The target was the ribosomal silencing factor RsfS from Succinivibrionaceae.

Target sequence: MTNQAIIENITSAIEDIKGRDISVIDVRETSDVADYYMICTGTSTRHTTAIAEKVSESLHRSGIRTYGIEGEKSGDWVLLDAGSVILHVMIPQARDDYQLEKLYTA

Starting binder sequence: GSKISKEEFEKMLEELEEELDKGVEAIEKAKKGDFSKEEELFKKFKDFLKYIKENKNDPEFMKRLSLAERIGIEVGKLMAKAYLKIIKENQ

Predicted complex (target, then binder):
């Protein structure tokens, strides 16, 4: 499964559950953890968790392996490990505090 | 994410520590500016680094090393570098 196919699946799933402000970042030169980060905003800690679960379900239906979801207890910053692509689902405060796009593209 | 070797993990920790140390030193030497936000973030990541270093030799801790911890180390390093640049540019 290509990175583009994974990214497209994740994008569609986020949009279906009304996640916002989707960013896709090539992190191959700045991260030891993945090829791409995807970042989106959920409106609440319950919404961020729901987004991650919806995306995980969508990936599994498409035959794409995932390796877990972390951060669900708090919901401020939820991580979904899709292997070469990692999804970050953040409430607005967390997204503004960390500005991952700037960190990984500077 | 990908699996990480112990050697790669130790390198990640060393890089984070180096950038945090540079950041703390830069704040201590600063002649002007209010860096209380940067100082708070450096403290947060130094506490995180201390936690990891105290546990890294426990085989059970290493078996359970999470993606969140690996990303936390990486983000900490990148934020420390970014804040160091800000501190220097405002002197």
């Amino acid at each position: 499964m290509t990175n583009q196919a994974i990214i497209e699946n994740i994008t569609s799933a986020i949009e279906d559950i009304k996640g916002r402000d989707i960013s896709v970042i090539d992190v191959r030169e700045t991260s030891d953890v993945a090829d791409y980060y995807m970042i989106c905003t959920g409106t609440s800690t319950r919404h961020t968790t729901a987004i991650a679960e919806k995306v995980s379900e969508s990936l599994h239906r498409s035959g794409i392996r995932t390796y877990g979801i972390e951060g669900e207890k708090s919901g401020d910053w939820v991580l979904l490990d899709a292997g070469s692509v990692i999804l970050h689902v953040m409430i607005p405060q967390a997204r503004d505090d960390y500005q991952l796009e700037k960190l990984y593209t500077a | 994410g990908s699996k990480i070797s112990k050697e790669e993990f130790e390198k990640m920790l060393e890089e984070l520590e180096e950038e945090l140390d540079k950041g703390v030193e830069a704040i201590e030497k600063a002649k002007k500016g209010d860096f209380s936000k940067e100082e708070e973030l450096f403290k947060k990541f130094k506490d995180f680094l201390k936690y990891i270093k105290e546990n890294k030799n426990d085989p059970e801790f290493m078996k359970r090393l999470s993606l969140a911890e690996r990303i936390g180390i990486e983000v900490g390093k990148l934020m420390a570098k970014a804040y160091l640049k800000i501190i220097k540019e405002n002197q």

All structures and all changes in binding described here were computed, not measured.

## Round 1: E74->P

The binder edit E74->P was expected to reduce affinity sharply. In helix 4 of the parent sequence, E74 hydrogen-bonded to the target's S31, Y37 and Y104 and to the backbone of D32, while also resting against S31 and Y104. The variant could not be placed on the target with confidence. Proline lacks a carboxylate and tends to disrupt helices, so either effect could have been responsible. The starting sequence remained the parent.

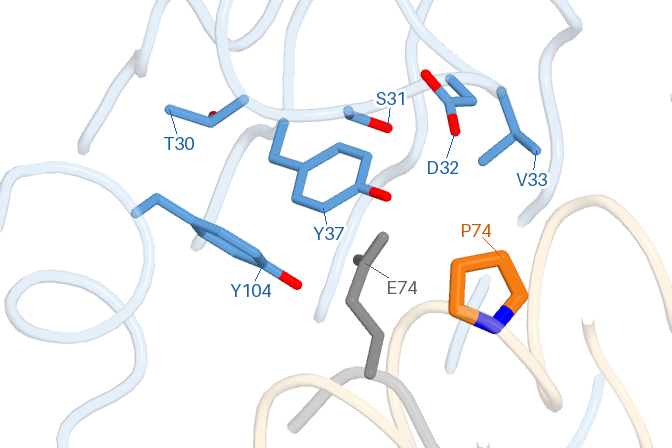
E74->P near target residues S31, D32, Y37 and Y104, with the old side chain in gray, the new one in orange and the target's residues in blue. Dashes in these pictures mark polar contacts in a single prediction; the text counts only contacts that most of the models share.

## Round 2: S66->H

With S66->H, the binder scored far below the parent sequence. S66, in the loop just before helix 4, had formed a hydrogen bond with the target's E70. Histidine can also donate a hydrogen bond, but its ring may have been too bulky here. No reliable complex emerged to test that idea, and serine was kept.

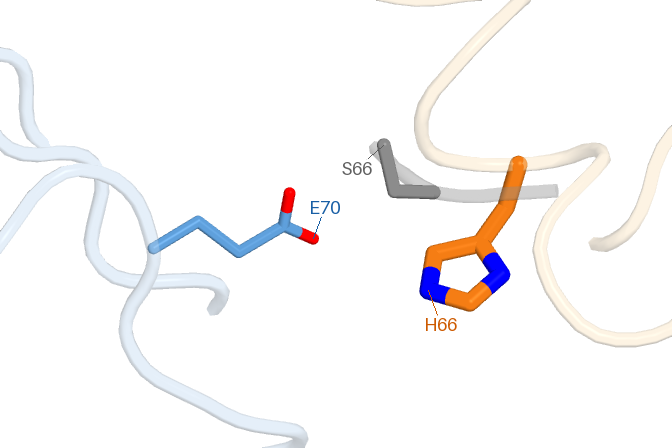
S66->H beside the target's E70, with the variant laid onto the parent's pose.

## Round 3: I71->V

I71->V was predicted to be tolerated, scoring about level with the parent sequence. From helix 4, isoleucine had packed against the target's V33, L79, I86 and H88, whereas the shorter valine retained only L79. The binder's E69 also came near the like-charged E70 of the target. The contacts did not explain why these changes cost so little, though valine did preserve a branched, nonpolar side chain. The edit was not carried forward.

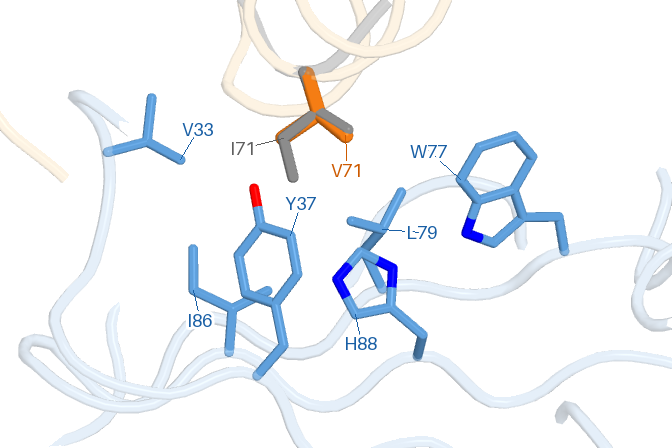
I71->V among target residues V33, L79, I86 and H88.

## Round 4: I71->F/E74->I

The pair I71->F/E74->I was predicted to be highly damaging. It put an aromatic ring where I71 had met the target's V33, L79, I86 and H88, and removed the hydrogen-bonding group of E74. The binding mode became uncertain, and this round could not apportion the loss between the edits. Both were discarded.

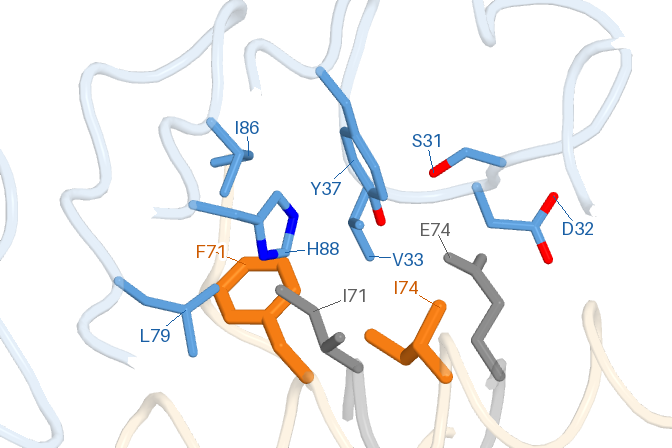
I71->F/E74->I with target residues S31, D32, V33, Y37, L79, I86 and H88.

## Round 5: E74->R

E74->R scored well below the parent sequence. The binder's glutamate had sat close to the target's acidic D32, so a positive charge might have looked attractive. However, a carboxylate can accept hydrogen bonds from the hydroxyls of target S31, Y37 and Y104, whereas arginine is a donor and is longer. The variant had no dependable pose, which suggested that those bonds mattered more than relieving the repulsion. E74 stayed.

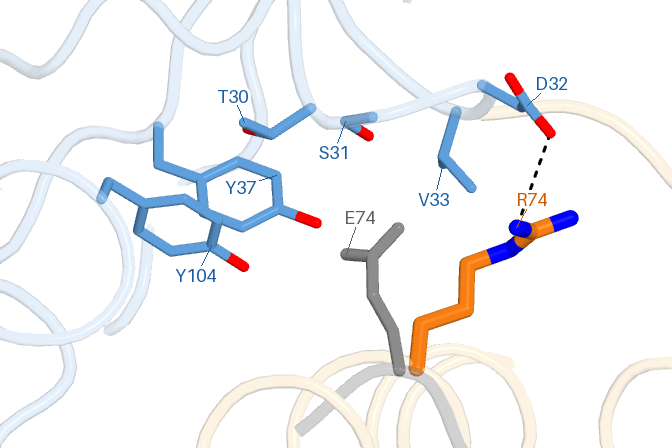
E74->R facing the target's S31, D32, Y37 and Y104.

## Round 6: E74->Y

A large drop in affinity was expected from E74->Y. Tyrosine offered a hydroxyl and a ring that could in principle stack with the target's Y104, but no well-defined complex resulted. A neutral hydroxyl on a bulky ring probably could not stand in for the compact carboxylate between target S31, Y37 and Y104. The parent sequence was unchanged.

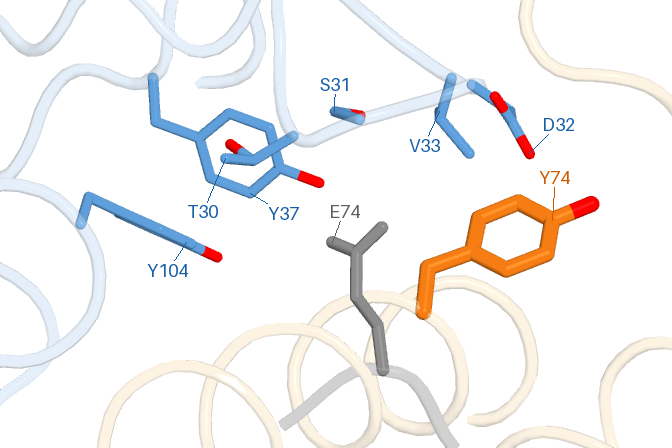
E74->Y alongside target residues S31, D32, Y37 and Y104.

## Round 7: S66->D/V75->G

Together, S66->D/V75->G were predicted to be very harmful. Aspartate put a negative charge where serine had bonded to the target's acidic E70. Glycine removed the helix 4 side chain that had packed against target L100 and Y104, and it also favors helices poorly. Either edit could account for the lack of a trustworthy pose, and neither was retained.

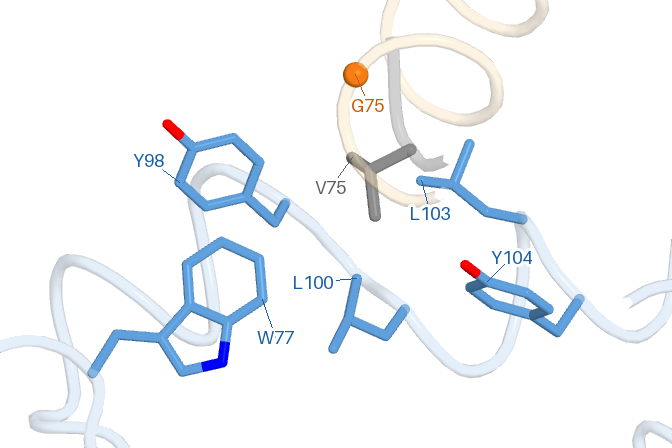
V75->G near the target's L100, L103 and Y104, with the variant laid onto the parent's pose.

## Round 8: E74->A

E74->A was predicted to be severely damaging. Alanine suits a helix and adds no bulk, yet the binder again could not be positioned reliably. Helix disruption or crowding alone was therefore an unlikely explanation for the results at this position. The common thread appeared to be loss of the glutamate's bonds to target S31, Y37, Y104 and the D32 backbone. The edit was dropped.

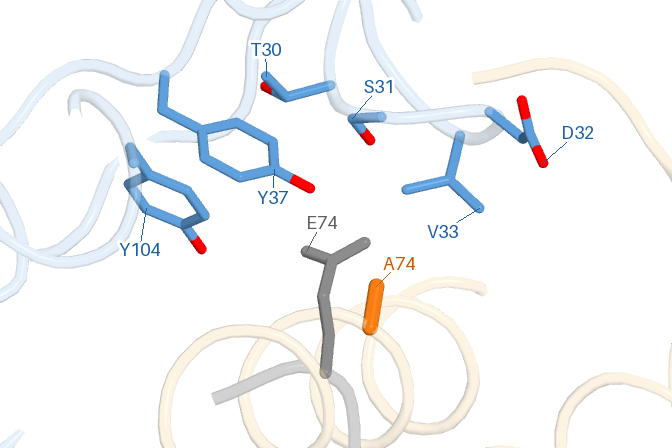
E74->A opposite target residues S31, D32, Y37 and Y104.

## Round 9: L67->V/V75->G

The combination L67->V/V75->G scored far below the parent sequence. In helix 4, L67 had packed against the target's V33, D81 and I86, and its backbone had hydrogen-bonded to target E70. Valine touched target L79 and D81 instead, without the backbone bond. G75 only grazed target L103 and Y104, where valine had rested on L100 and Y104.

The changes spread along the helix. Binder A68 lost its backbone bond to target E70, binder L78 left target L103, and binder M79 left target Y98, although binder I71 gained contact with target Y37. The smaller side chains seemed to seat the helix less well, but their separate effects were unknown. Neither was carried forward.

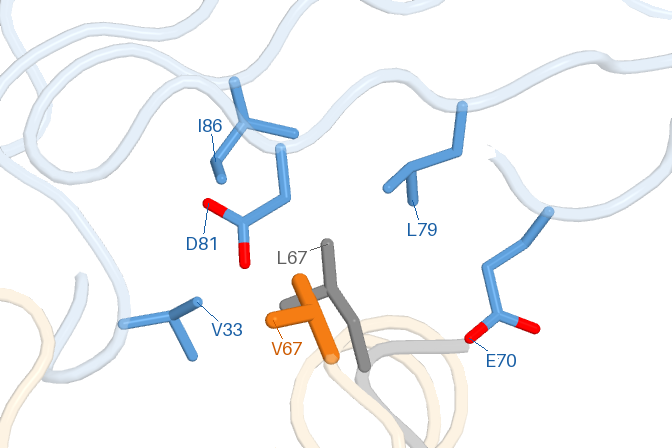
L67->V with the target's V33, E70, L79, D81 and I86.

## Round 10: E74->I

On its own, E74->I was expected to reduce affinity greatly. Isoleucine could offer nonpolar surface to the target's Y104 but no side-chain hydrogen bonds, and the complex was again poorly defined. This edit was thus enough to produce a loss like that in round 4, leaving the effect of I71->F unresolved. The starting sequence was still the parent.

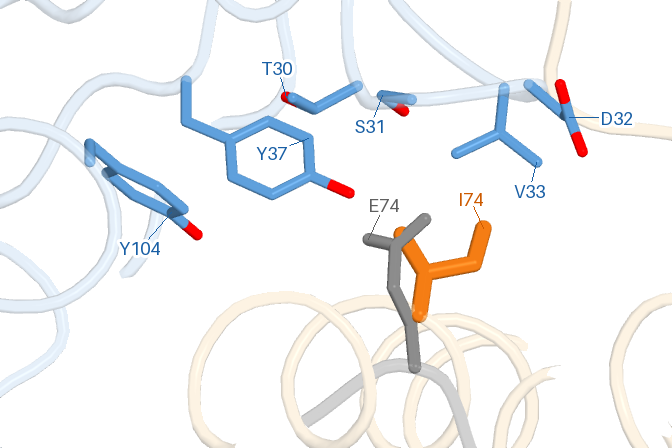
E74->I next to target residues S31, D32, Y37 and Y104.

## Round 11: K44->Y

K44->Y was predicted to be helpful. In helix 2, the lysine had hydrogen-bonded to the target's Y98, whereas the tyrosine made no persistent contact with the target. The contacts therefore did not explain the gain, although they implied that the lysine's bond was dispensable. An effect on the binder's own packing was possible but unproven. This variant became the parent sequence.

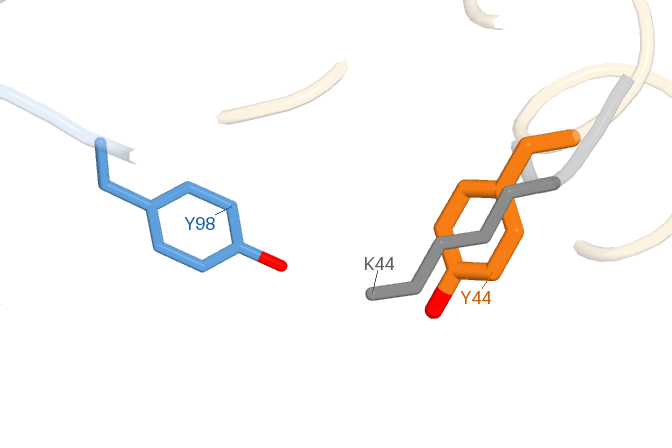
K44->Y and the target's Y98.

## Round 12: F42->Y/F48->L

Added to the new parent sequence, F42->Y/F48->L was expected to enhance affinity. Both positions lay in helix 2, and neither touched the target consistently before or after. One edit added a hydroxyl and the other exchanged a ring for a smaller aliphatic side chain, which may have adjusted how the binder's helices fitted together. Direct contacts gave no explanation, and neither edit could be credited alone. Both joined K44->Y in the parent sequence.

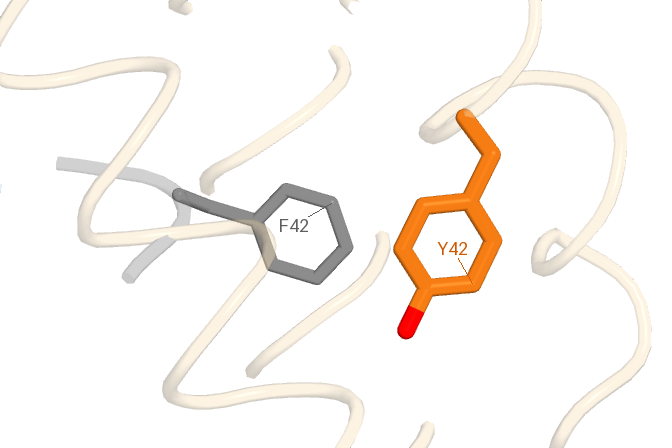
F42->Y, with the old binder laid onto the new pose and no target residue close enough to be drawn.

## Round 13: S66->Y/E74->H

S66->Y/E74->H scored far below the updated parent sequence. By then the binder's S66 only brushed the target's E70, while E74 still bonded to target S31, Y37, Y104 and the D32 backbone. No confident placement was found for the variant. Losing the carboxylate was a plausible cause, but the large ring at position 66 could also have contributed. Both edits were set aside.

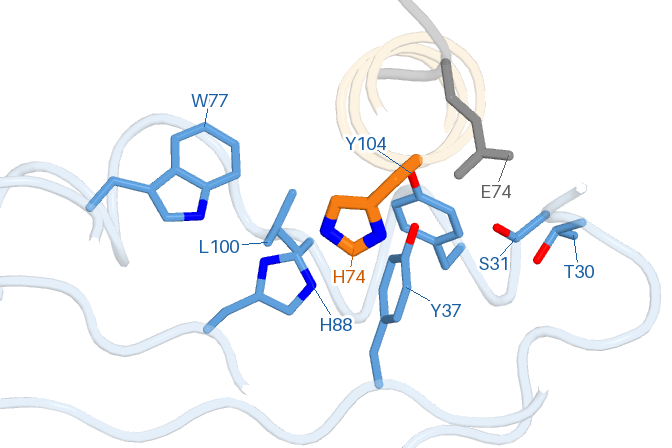
E74->H near the target's S31, Y37, H88 and Y104, with the variant laid onto the parent's pose.

## Round 14: E74->R/L78->I

The edits E74->R/L78->I were predicted to be strongly harmful. L78, further along helix 4, had packed against the target's L103 and Y104, and isoleucine kept its nonpolar character while changing its branching. The pose was too uncertain to show new contacts. Since E74->R alone had caused a large predicted loss in round 5, this result said little about L78->I. The parent sequence stood.

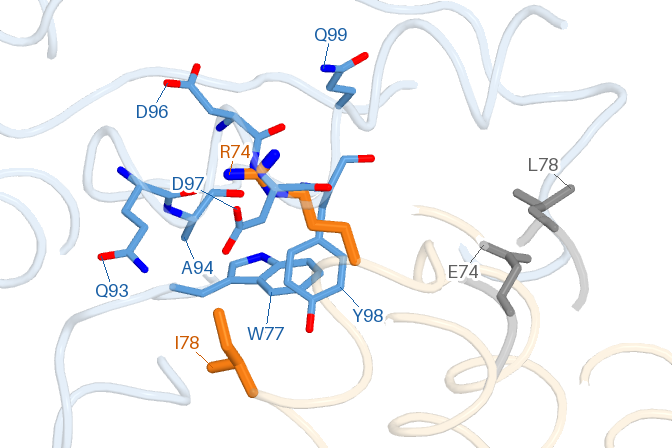
E74->R/L78->I laid onto the parent's pose, with target residues including W77, D97, Y98 and Q99.

## Round 15: R70->F/E74->H

Affinity was expected to fall steeply with R70->F/E74->H. The binder's R70, in helix 4, had made only glancing contact with the target's D32 and V33. Phenylalanine removed a positive charge near that aspartate, while histidine replaced the carboxylate at position 74. The absence of a reliable complex matched the other E74 replacements, though the edits were not separated. Neither was kept.

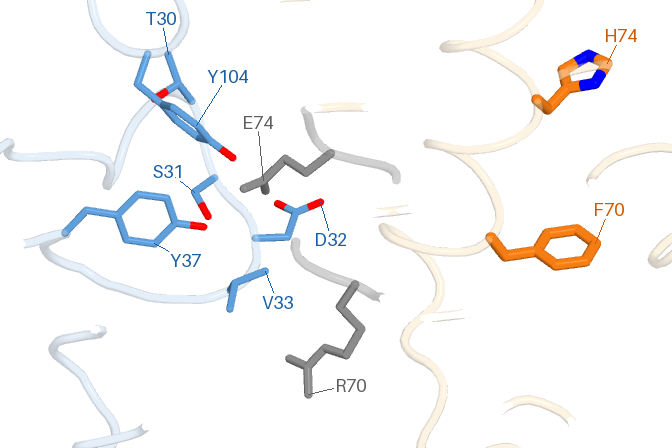
R70->F/E74->H near target residues S31, D32, V33, Y37 and Y104, with the variant laid onto the parent's pose.

## Round 16: R70->M/L78->I

R70->M/L78->I was predicted to be very damaging. Methionine lightly touched the target's V33 but no longer D32, and I78 still packed against target L103 and Y104. Elsewhere, binder V24 lost target D97 and Y98, and binder L67 lost target L79. Binder S66 regained its bond to target E70 and binder I71 gained target I86, but E74 again lay near the like-charged target D32.

Arginine may have offset the negative charge around D32, or isoleucine's branching may have shifted the helix. The pair did not distinguish these possibilities and was not adopted.

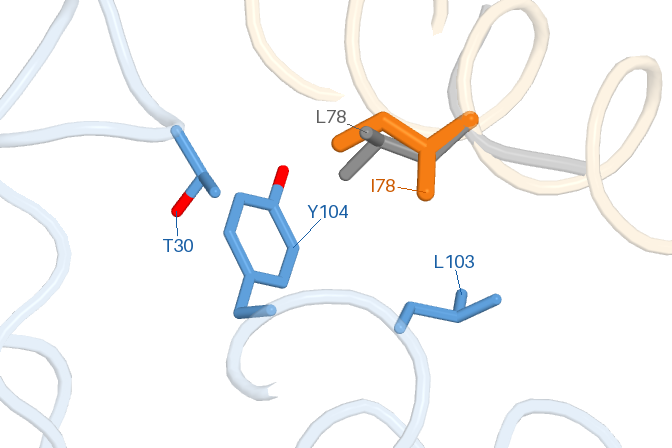
L78->I with the target's T30, L103 and Y104.

## The final design and the target's preferences

The best design was the parent sequence from round 12, carrying F42->Y/K44->Y/F48->L. It scored far above the starting binder, and its interface was predicted with confidence.

Final binder sequence: GSKISKEEFEKMLEELEEELDKGVEAIEKAKKGDFSKEEELYKYFKDLLKYIKENKNDPEFMKRLSLAERIGIEVGKLMAKAYLKIIKENQ

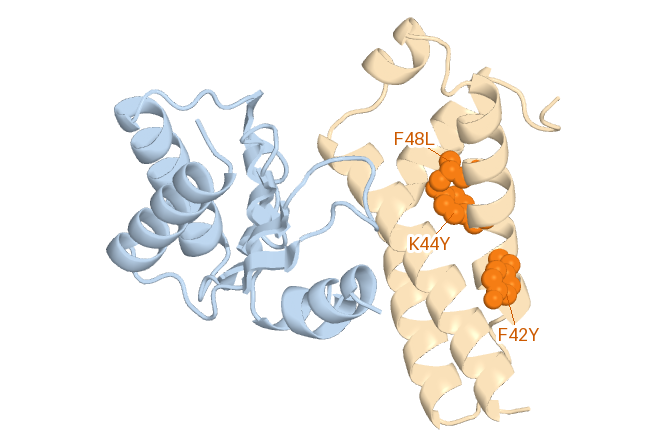
The whole final complex, with the target in pale blue, the binder in pale orange and the side chains that differ from the start as orange spheres.

Above all, the predictions favored glutamate at binder position 74, hydrogen-bonded to target S31, Y37, Y104 and the D32 backbone. Every replacement tried scored far lower, whether small, nonpolar, aromatic or positive.

Around it, helix 4 presented aliphatic side chains. L67 packed against target L79, D81 and I86, and I71 against V33, L79 and H88, with valine tolerated at 71. V75 met target Y98 and Y104, L78 met L103 and Y104, and M79 met L103. The backbones of L67 and A68 bonded to target E70. From helix 1, L20 and V24 packed against target Y98, D21 hydrogen-bonded to it, and V24 also reached D97, though these positions were never edited.

The predictions favored keeping a small serine at binder position 66, where histidine alone was very harmful. They also argued against glycine at 75, valine at 67 and changes to R70 or L78, although those were tested only in pairs. The predicted gains came from helix 2 residues that ended up without steady target contact, so the favored binder kept helix 4 intact and carried Y42, Y44 and L48.